User: The target is PurS, a subunit of bacterial phosphoribosylformylglycinamidine synthase. Where does this 94-residue minibinder sit on it?

Target: MYKVKVYVTLKESVLDPQGTAVKKSLRMMGYDDVNDVRIGKYMELTIGETADQLDAMIEEICSKLLANPVIEDYRYEIEECVPQ

Starting binder: SSAVAIRQLERMLERPRTRPGYFAMAEFFDAEEEQLDTYFFPTDDDYEEAEELADEAQEEDPSLVLIFISVVPVTPEELREYAESHLAAFRAAQ

This is the structural model for those sequences.
């Protein structure tokens, strides 16, 4: 049993409309010292015991479905855990 | 595809806005290409228009599965900046 934590964010060169909207809200609350906000996607995958090619499977899922690699970066962390 | 995204972003830039509007995008999974495909919609009105445009895209291409729609209110300057930064990324990937 594996738990995979996936983090997806816009590439640094791509302006983030949702992040800018959050930054504006923070300024309205008086938090002018917050200089940037980036909104990303966080996903947790629970994957049954797979003997082979776990990394290749996760790479395919991330690059094809969980992120658009033209405008987004992703990273993931794999945790082996006890079956529930 | 990148070509579709490029054309849609160019369309946003060709018609400069003079009043606040929305930066709208839809993420589809293209079941035939097995790839995320991002569409951008030039809308002046509200997020209901973005939903209608996403529905129209799915009617024209049944392989598209809608994942989500993002609609963010923008000033004319912000719309230009967002469209330009996204366009640059898609052009670099061609």
């Amino acid at each position: 049993m594996y738990k995979v934590k996936v983090y997806v964010t816009l590439k640094e060169s791509v302006l983030d409309p949702q992040g800018t909207a959050v930054k504006k809200s923070l300024r309205m609350m008086g938090y002018d010292d917050v200089n940037d906000v980036r909104i990303g996607k966080y996903m947790e995958l629970t994957i049954g015991e797979t003997a082979d090619q776990l990394d290749a499977m996760i790479e395919e899922i991330c690059s094809k479905l969980l992120a658009n690699p033209v405008i987004e970066d992703y990273r993931y962390e794999i945790e082996e855990c006890v079956p529930q | 595809s990148s070509a579709v995204a490029i054309r849609q972003l160019e369309r946003m830039l060709e018609r400069p806005r003079t009043r606040p509007g929305y930066f709208a995008m839809a993420e589809f999974f293209d079941a035939e290409e097995e790839q995320l495909d991002t569409y951008f919609f030039p809308t002046d009105d509200d997020y209901e228009e973005a939903e209608e445009l996403a529905d129209e895209a799915q009617e024209e291409d049944p392989s598209l599965v809608l994942i989500f729609i993002s609609v963010v209110p923008v000033t004319p300057e912000e719309l230009r900046e967002y469209a330009e930064s996204h366009l640059a990324a898609f052009r670099a990937a061609q």

Reply: The site includes a largely hydrophobic patch formed by target Val14, Leu15, Pro17, Val70 and Ile71, along with Thr20, Lys24, Lys41 and the stretch from Lys64 to Asn68. The binder meets it with its strands and third helix. All structures and binding outcomes here are predictions, with no measurements behind them.

User: Take the starting binder as the reference, the design to beat. Does Tyr82Phe impair binding?

Reply: No, predicted binding improves, and this design becomes the reference. In the binder's third helix, Tyr82 rests against target Leu15 and Pro17 and hydrogen-bonds to Thr20. Phenylalanine touches all three without that bond, suggesting that the ring suits this patch better without the hydroxyl.

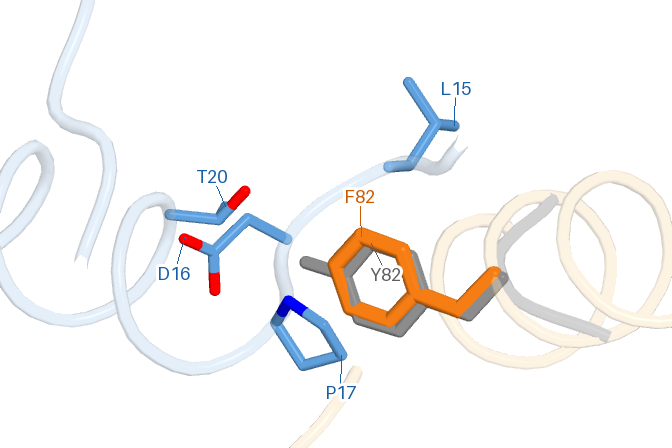
Tyr82Phe is shown with the old side chain gray, the new one orange, and target Leu15, Asp16, Pro17 and Thr20 blue. Dashes in these pictures mark polar contacts in a single prediction; some don't hold up in repeat predictions, and the text doesn't count them.

User: What does Phe90Tyr do to affinity?

Reply: It lowers predicted affinity. This third-helix ring still meets target Val70 and Ile71 and adds a hydrogen bond to Asn68, while binder Phe68 gains contact with target Lys41. However, binder Phe82 and Ser85 lose their packing against target Thr20 and Leu15, respectively. Accommodating the hydroxyl may disturb how the helix sits.

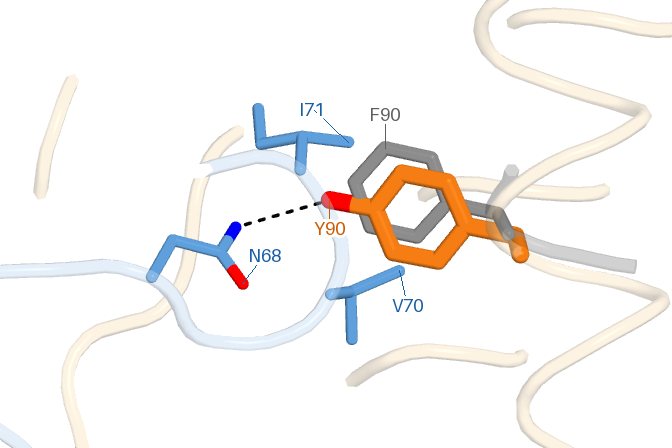
Phe90Tyr is shown beside target Asn68, Val70 and Ile71.

User: If Phe82His were built, would it beat the reference?

Reply: Probably not; they are predicted to be even, so Phe82 stays. Histidine keeps target Pro17 but gives up Leu15 and Thr20, while binder Phe68 picks up target Lys41. A smaller, more polar ring apparently suffices.

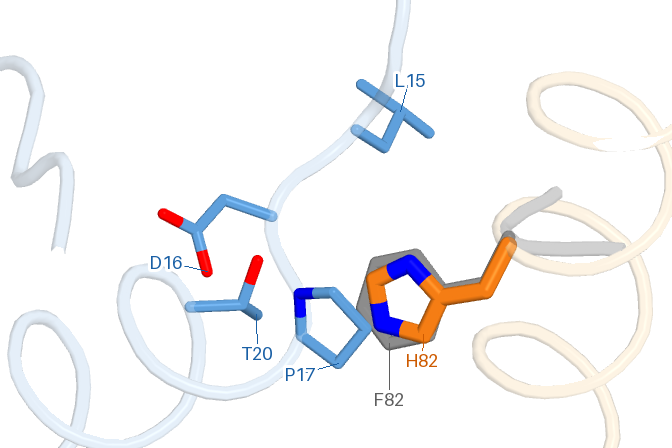
Phe82His appears with target Leu15, Asp16, Pro17 and Thr20.

User: Does Phe23Tyr raise, lower or preserve binding?

Reply: It lowers computed binding. Either ring on the binder's first strand lies against target Pro17, so the contacts don't explain the loss. One possibility is the cost of partly burying a hydroxyl with no partner.

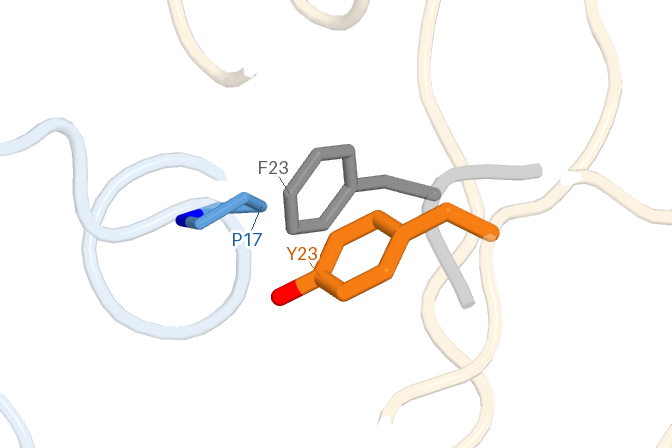
Phe23Tyr is drawn beside target Pro17.

User: Does Glu81Arg impair binding?

Reply: No, predicted binding is left intact. In the third helix, glutamate only grazes target Leu15, whereas arginine settles against it. Neither that fuller contact nor the reversed charge shows up as a net benefit.

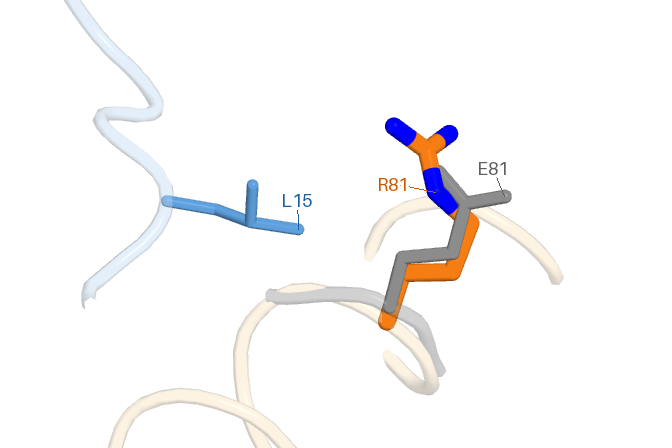
Glu81Arg is shown next to target Leu15.

User: What does Ser2Thr do to affinity?

Reply: Nothing meaningful; modelled affinity holds steady. Both residues in the binder's first helix just brush target Val70, so the extra methyl group probably has little to act on.

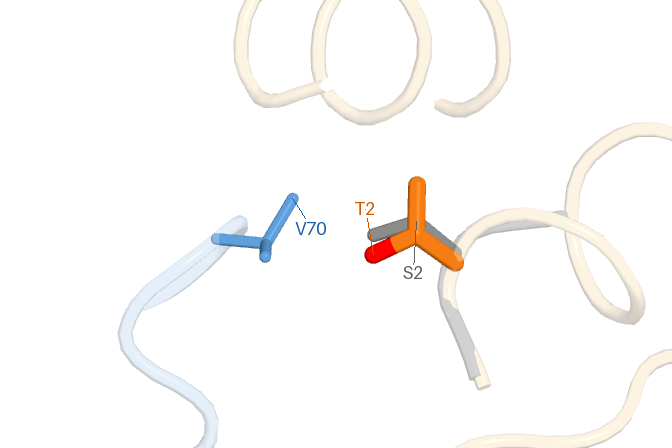
Ser2Thr appears near target Val70.

User: Would a Ser85Met design outdo the reference?

Reply: Probably not; it is predicted to fall far short. Ser85, in the binder's third helix, nestles against target Leu15 and hydrogen-bonds to its backbone. Methionine touches target Ser13 and Leu15 but loses that bond, and a new contact between binder Phe68 and target Lys41 doesn't compensate. Both the added bulk and the missing hydroxyl may matter this close to the target's loop.

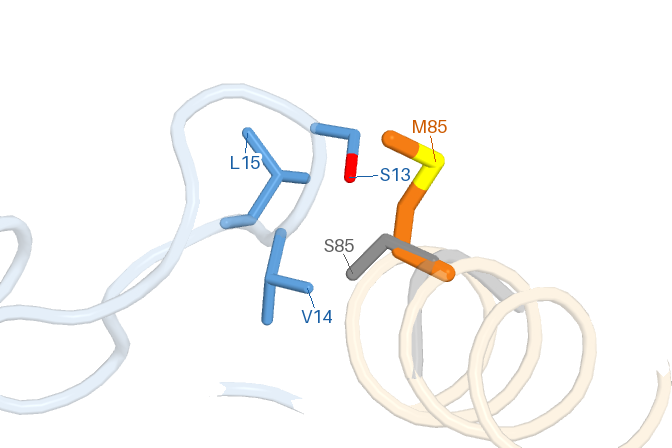
Ser85Met is shown with target Ser13, Val14 and Leu15.

User: Tell me whether Gln35Arg raises, lowers or preserves binding.

Reply: It preserves predicted binding. This second-strand position trades a hydrogen bond to the backbone of target Ser63 for contact with Lys64, and binder Glu34 loses its salt bridge to that lysine. These interactions may be minor, or the changes may cancel.

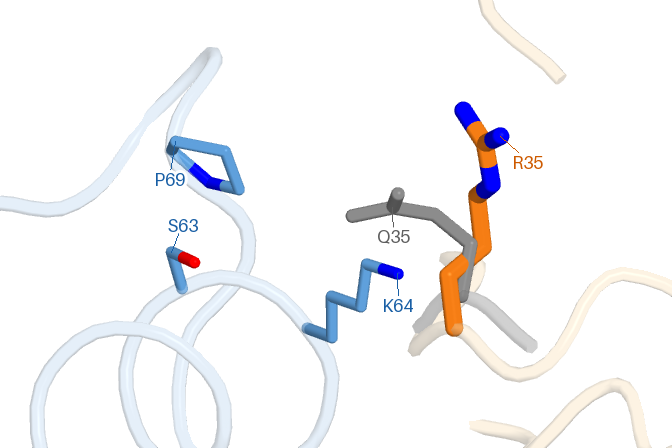
Gln35Arg is drawn with target Ser63, Lys64 and Pro69.

User: Does Glu78Asp impair binding?

Reply: Yes, predicted binding is impaired. Both acids in the third helix form a salt bridge with target Lys24, and binder Phe68 gains contact with target Lys41, so the contacts offer no clear cause. The shorter aspartate may reach the lysine with poorer geometry.

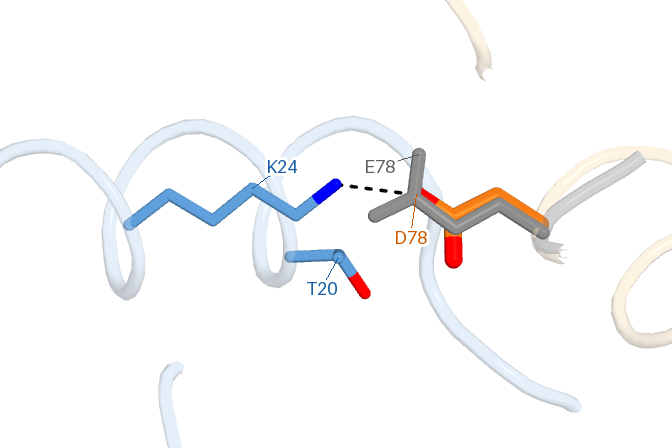
Glu78Asp appears beside target Thr20 and Lys24.

User: How does Leu79Asn affect affinity?

Reply: Computed affinity hardly moves. Neither side chain at this third-helix position has a lasting contact with the target. Binder Phe68 again meets target Lys41, without evident benefit.

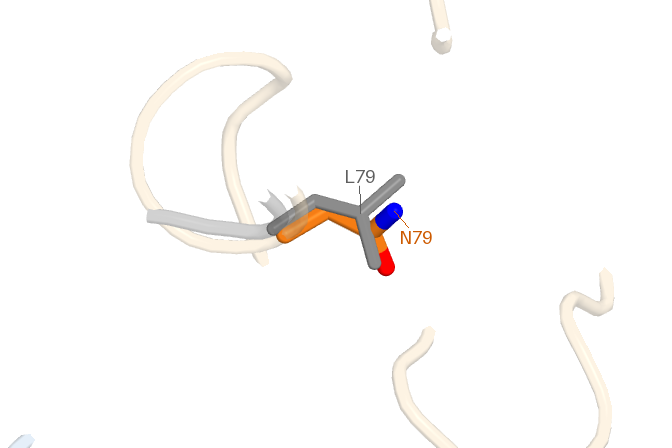
Leu79Asn is shown with no target residue close enough to draw.

User: If Glu34Gly were made, would it beat the reference?

Reply: Probably not; a tie is expected. Glycine removes the second strand's salt bridge to target Lys64 and scarcely reaches that residue, but binder Gln35 now leans against it. The bridge seems dispensable, as exposed charge pairs often are.

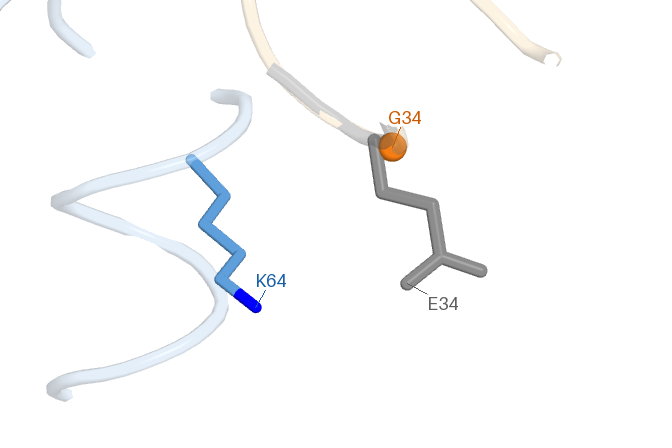
Glu34Gly is drawn next to target Lys64.

User: Does Ser85Val raise, lower or preserve binding?

Reply: It lowers predicted binding. Valine contacts target Val14 and Leu15 but cannot make serine's hydrogen bond to the Leu15 backbone. As with methionine, hydrophobic contact seems a poor substitute for a small hydroxyl-bearing side chain.

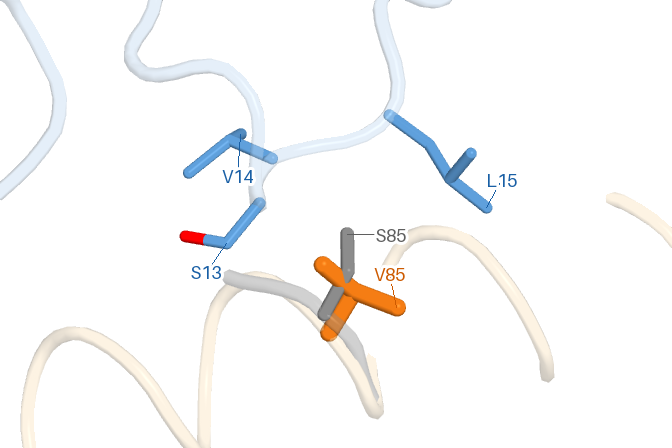
Ser85Val appears with target Ser13, Val14 and Leu15.

User: Is binding impaired by Glu78Ile?

Reply: Yes, in the prediction. Isoleucine exchanges the salt bridge to target Lys24 for contact with Pro17 and Thr20. Binder Phe23, Phe82 and Ser85 also lose packing against target Pro17, Thr20 and Leu15, respectively, though binder Phe68 gains target Lys41. Together with the aspartate result, this suggests that both charge and reach matter here.

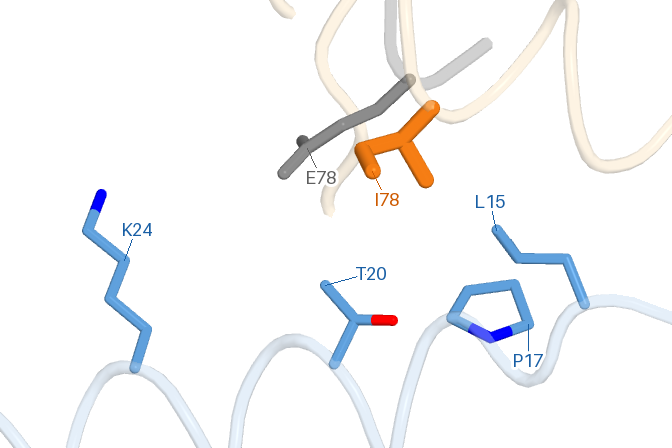
Glu78Ile is shown among target Leu15, Pro17, Thr20 and Lys24.

User: What does Ala93Ile do to affinity?

Reply: Predicted affinity holds steady. At the end of the binder's third helix, alanine already touches target Val70, and the larger isoleucine finds no further partner.

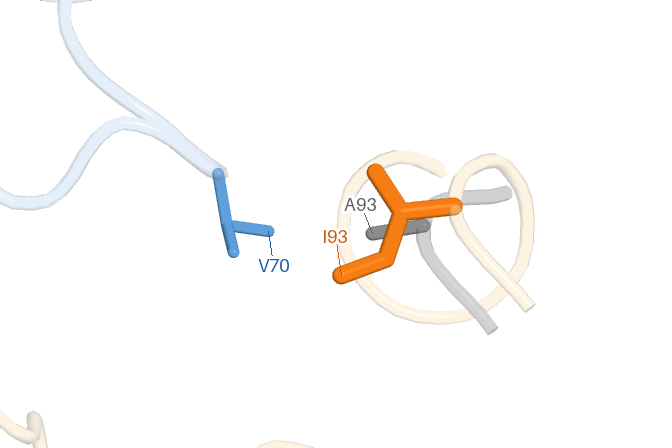
Ala93Ile is drawn beside target Val70.

User: Assuming Ser85Asp were built, would it bind better than the reference?

Reply: Probably not; it is expected to fall short. Aspartate retains contact with target Leu15 and a hydrogen bond to its backbone, and it adds Val14, so the contacts alone don't explain the drop. A larger, charged group may be costly against this hydrophobic loop even when it finds a bonding partner.

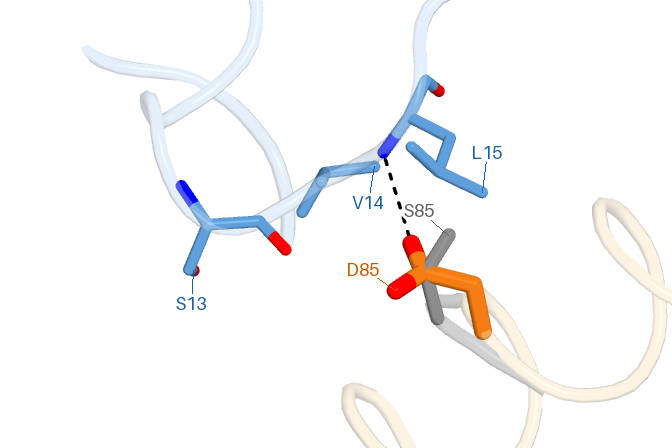
Ser85Asp is shown beside target Ser13, Val14 and Leu15.

User: Say whether Phe68Glu raises, lowers or preserves binding.

Reply: It raises predicted binding and joins Tyr82Phe in the new reference. Both side chains on the third strand only skim target Lys41, and the contact changes lie elsewhere. Binder Glu27 leaves its salt bridge with target Lys41 and the nearby like charge of target Glu72 to touch and hydrogen-bond with target Asn68. Binder Met25 gains target Ile71, while binder Leu36 loses target Ala67. Removing the bulky ring may let the strands settle differently.

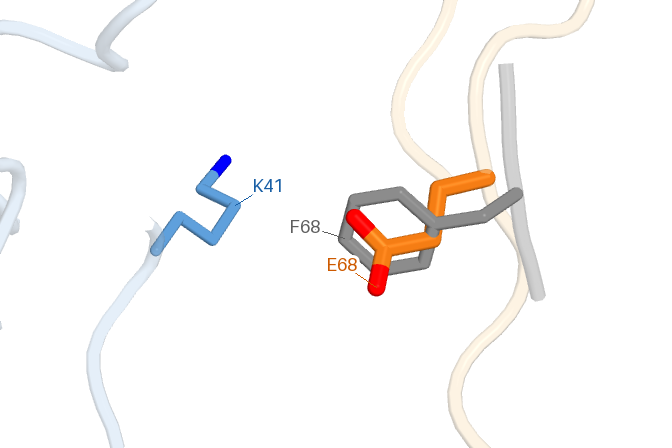
Phe68Glu appears with target Lys41.

User: Does Glu68Trp impair binding?

Reply: Yes, modelled binding weakens. Tryptophan, like glutamate, makes only glancing contact with target Lys41. Binder Glu27 returns from target Asn68 to Lys41 and Glu72, and binder Met25 loses target Ile71, although binder Gln35 hydrogen-bonds to the backbone of target Ser63. This supports the idea that a large aromatic is unwelcome here.

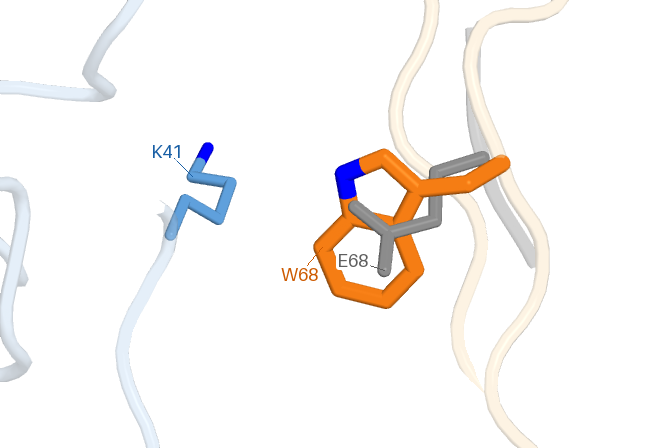
Glu68Trp is drawn with target Lys41.

User: What does His86Phe do to affinity?

Reply: Nothing meaningful is predicted, so His86 stays in the binder's third helix. Phenylalanine keeps target Val14, Pro17 and Ile71 and adds Leu10. Binder Met25, Glu27 and Gln35 change contacts just as they do with Glu68Trp. Perhaps the extra packing offsets that shift, or perhaps the shift matters less than it seems.

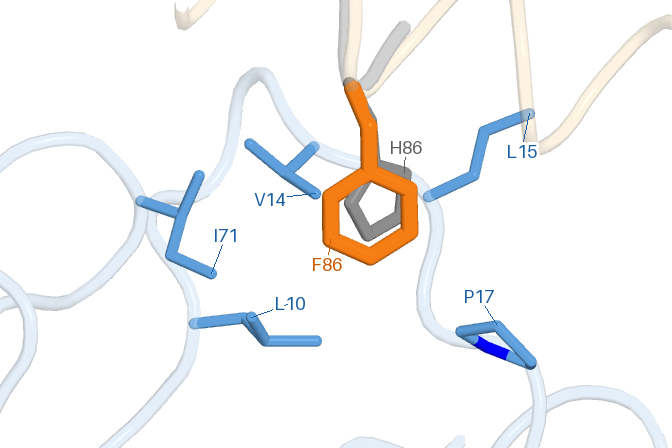
His86Phe is shown among target Leu10, Val14, Leu15, Pro17 and Ile71.

User: Would Glu68Ser, if built, beat the reference?

Reply: Probably not; they are predicted to be level, and Glu68 stays. Serine loses even the faint touch on target Lys41, while binder Glu27 stops packing against target Asn68 but keeps the hydrogen bond. The benefit at binder position 68 therefore seems to come more from losing the ring than from adding a charge.

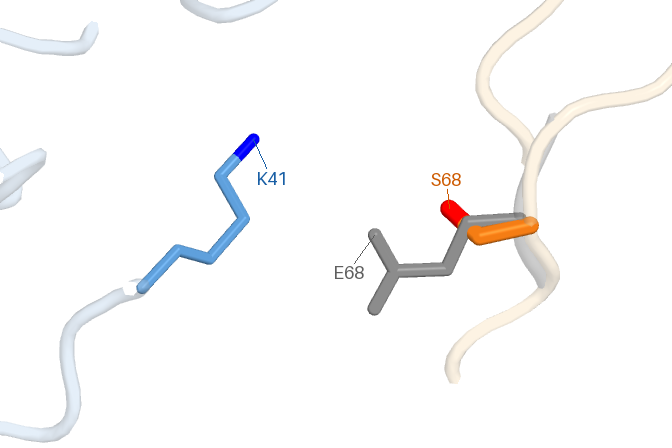
Glu68Ser appears near target Lys41.

User: Which design is best overall?

Reply: The one carrying Tyr82Phe and Phe68Glu. It is predicted to bind far better than the starting binder, and its interface is modelled with confidence.

Final binder: SSAVAIRQLERMLERPRTRPGYFAMAEFFDAEEEQLDTYFFPTDDDYEEAEELADEAQEEDPSLVLIEISVVPVTPEELREFAESHLAAFRAAQ

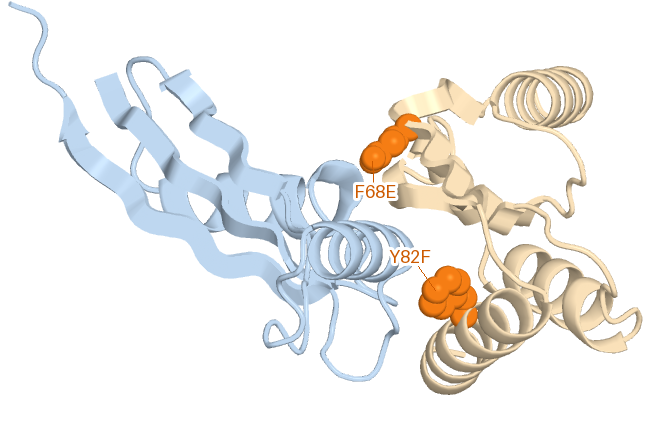
The whole final complex is shown with the target pale blue, the binder pale orange, and the Tyr82Phe and Phe68Glu side chains as orange spheres.

User: What does this target want from a binder?

Reply: The predictions favor rings over its hydrophobic patch: binder Phe23 on target Pro17, binder Phe90 on target Val70 and Ile71, and phenylalanine or histidine at binder positions 82 and 86. They also favor two polar binder residues, a small Ser85 bonding to the backbone of target Leu15 and a Glu78 reaching target Lys24.

On the binder's strands, glutamate or serine is preferred at position 68. Binder Phe29, Leu36 and Ile67 cover target Leu65, and binder Leu36 and Thr38 hydrogen-bond to target Lys64 and Asn68, respectively, though no mutation tests these. Binder positions 2, 34, 35, 79, 81 and 93 each tolerate the one substitution tried.

In the binder, the predictions argue against tyrosine at 23, 82 or 90, against methionine, valine or aspartate at 85, against a shorter or uncharged side chain at 78, and against a bulky aromatic at 68.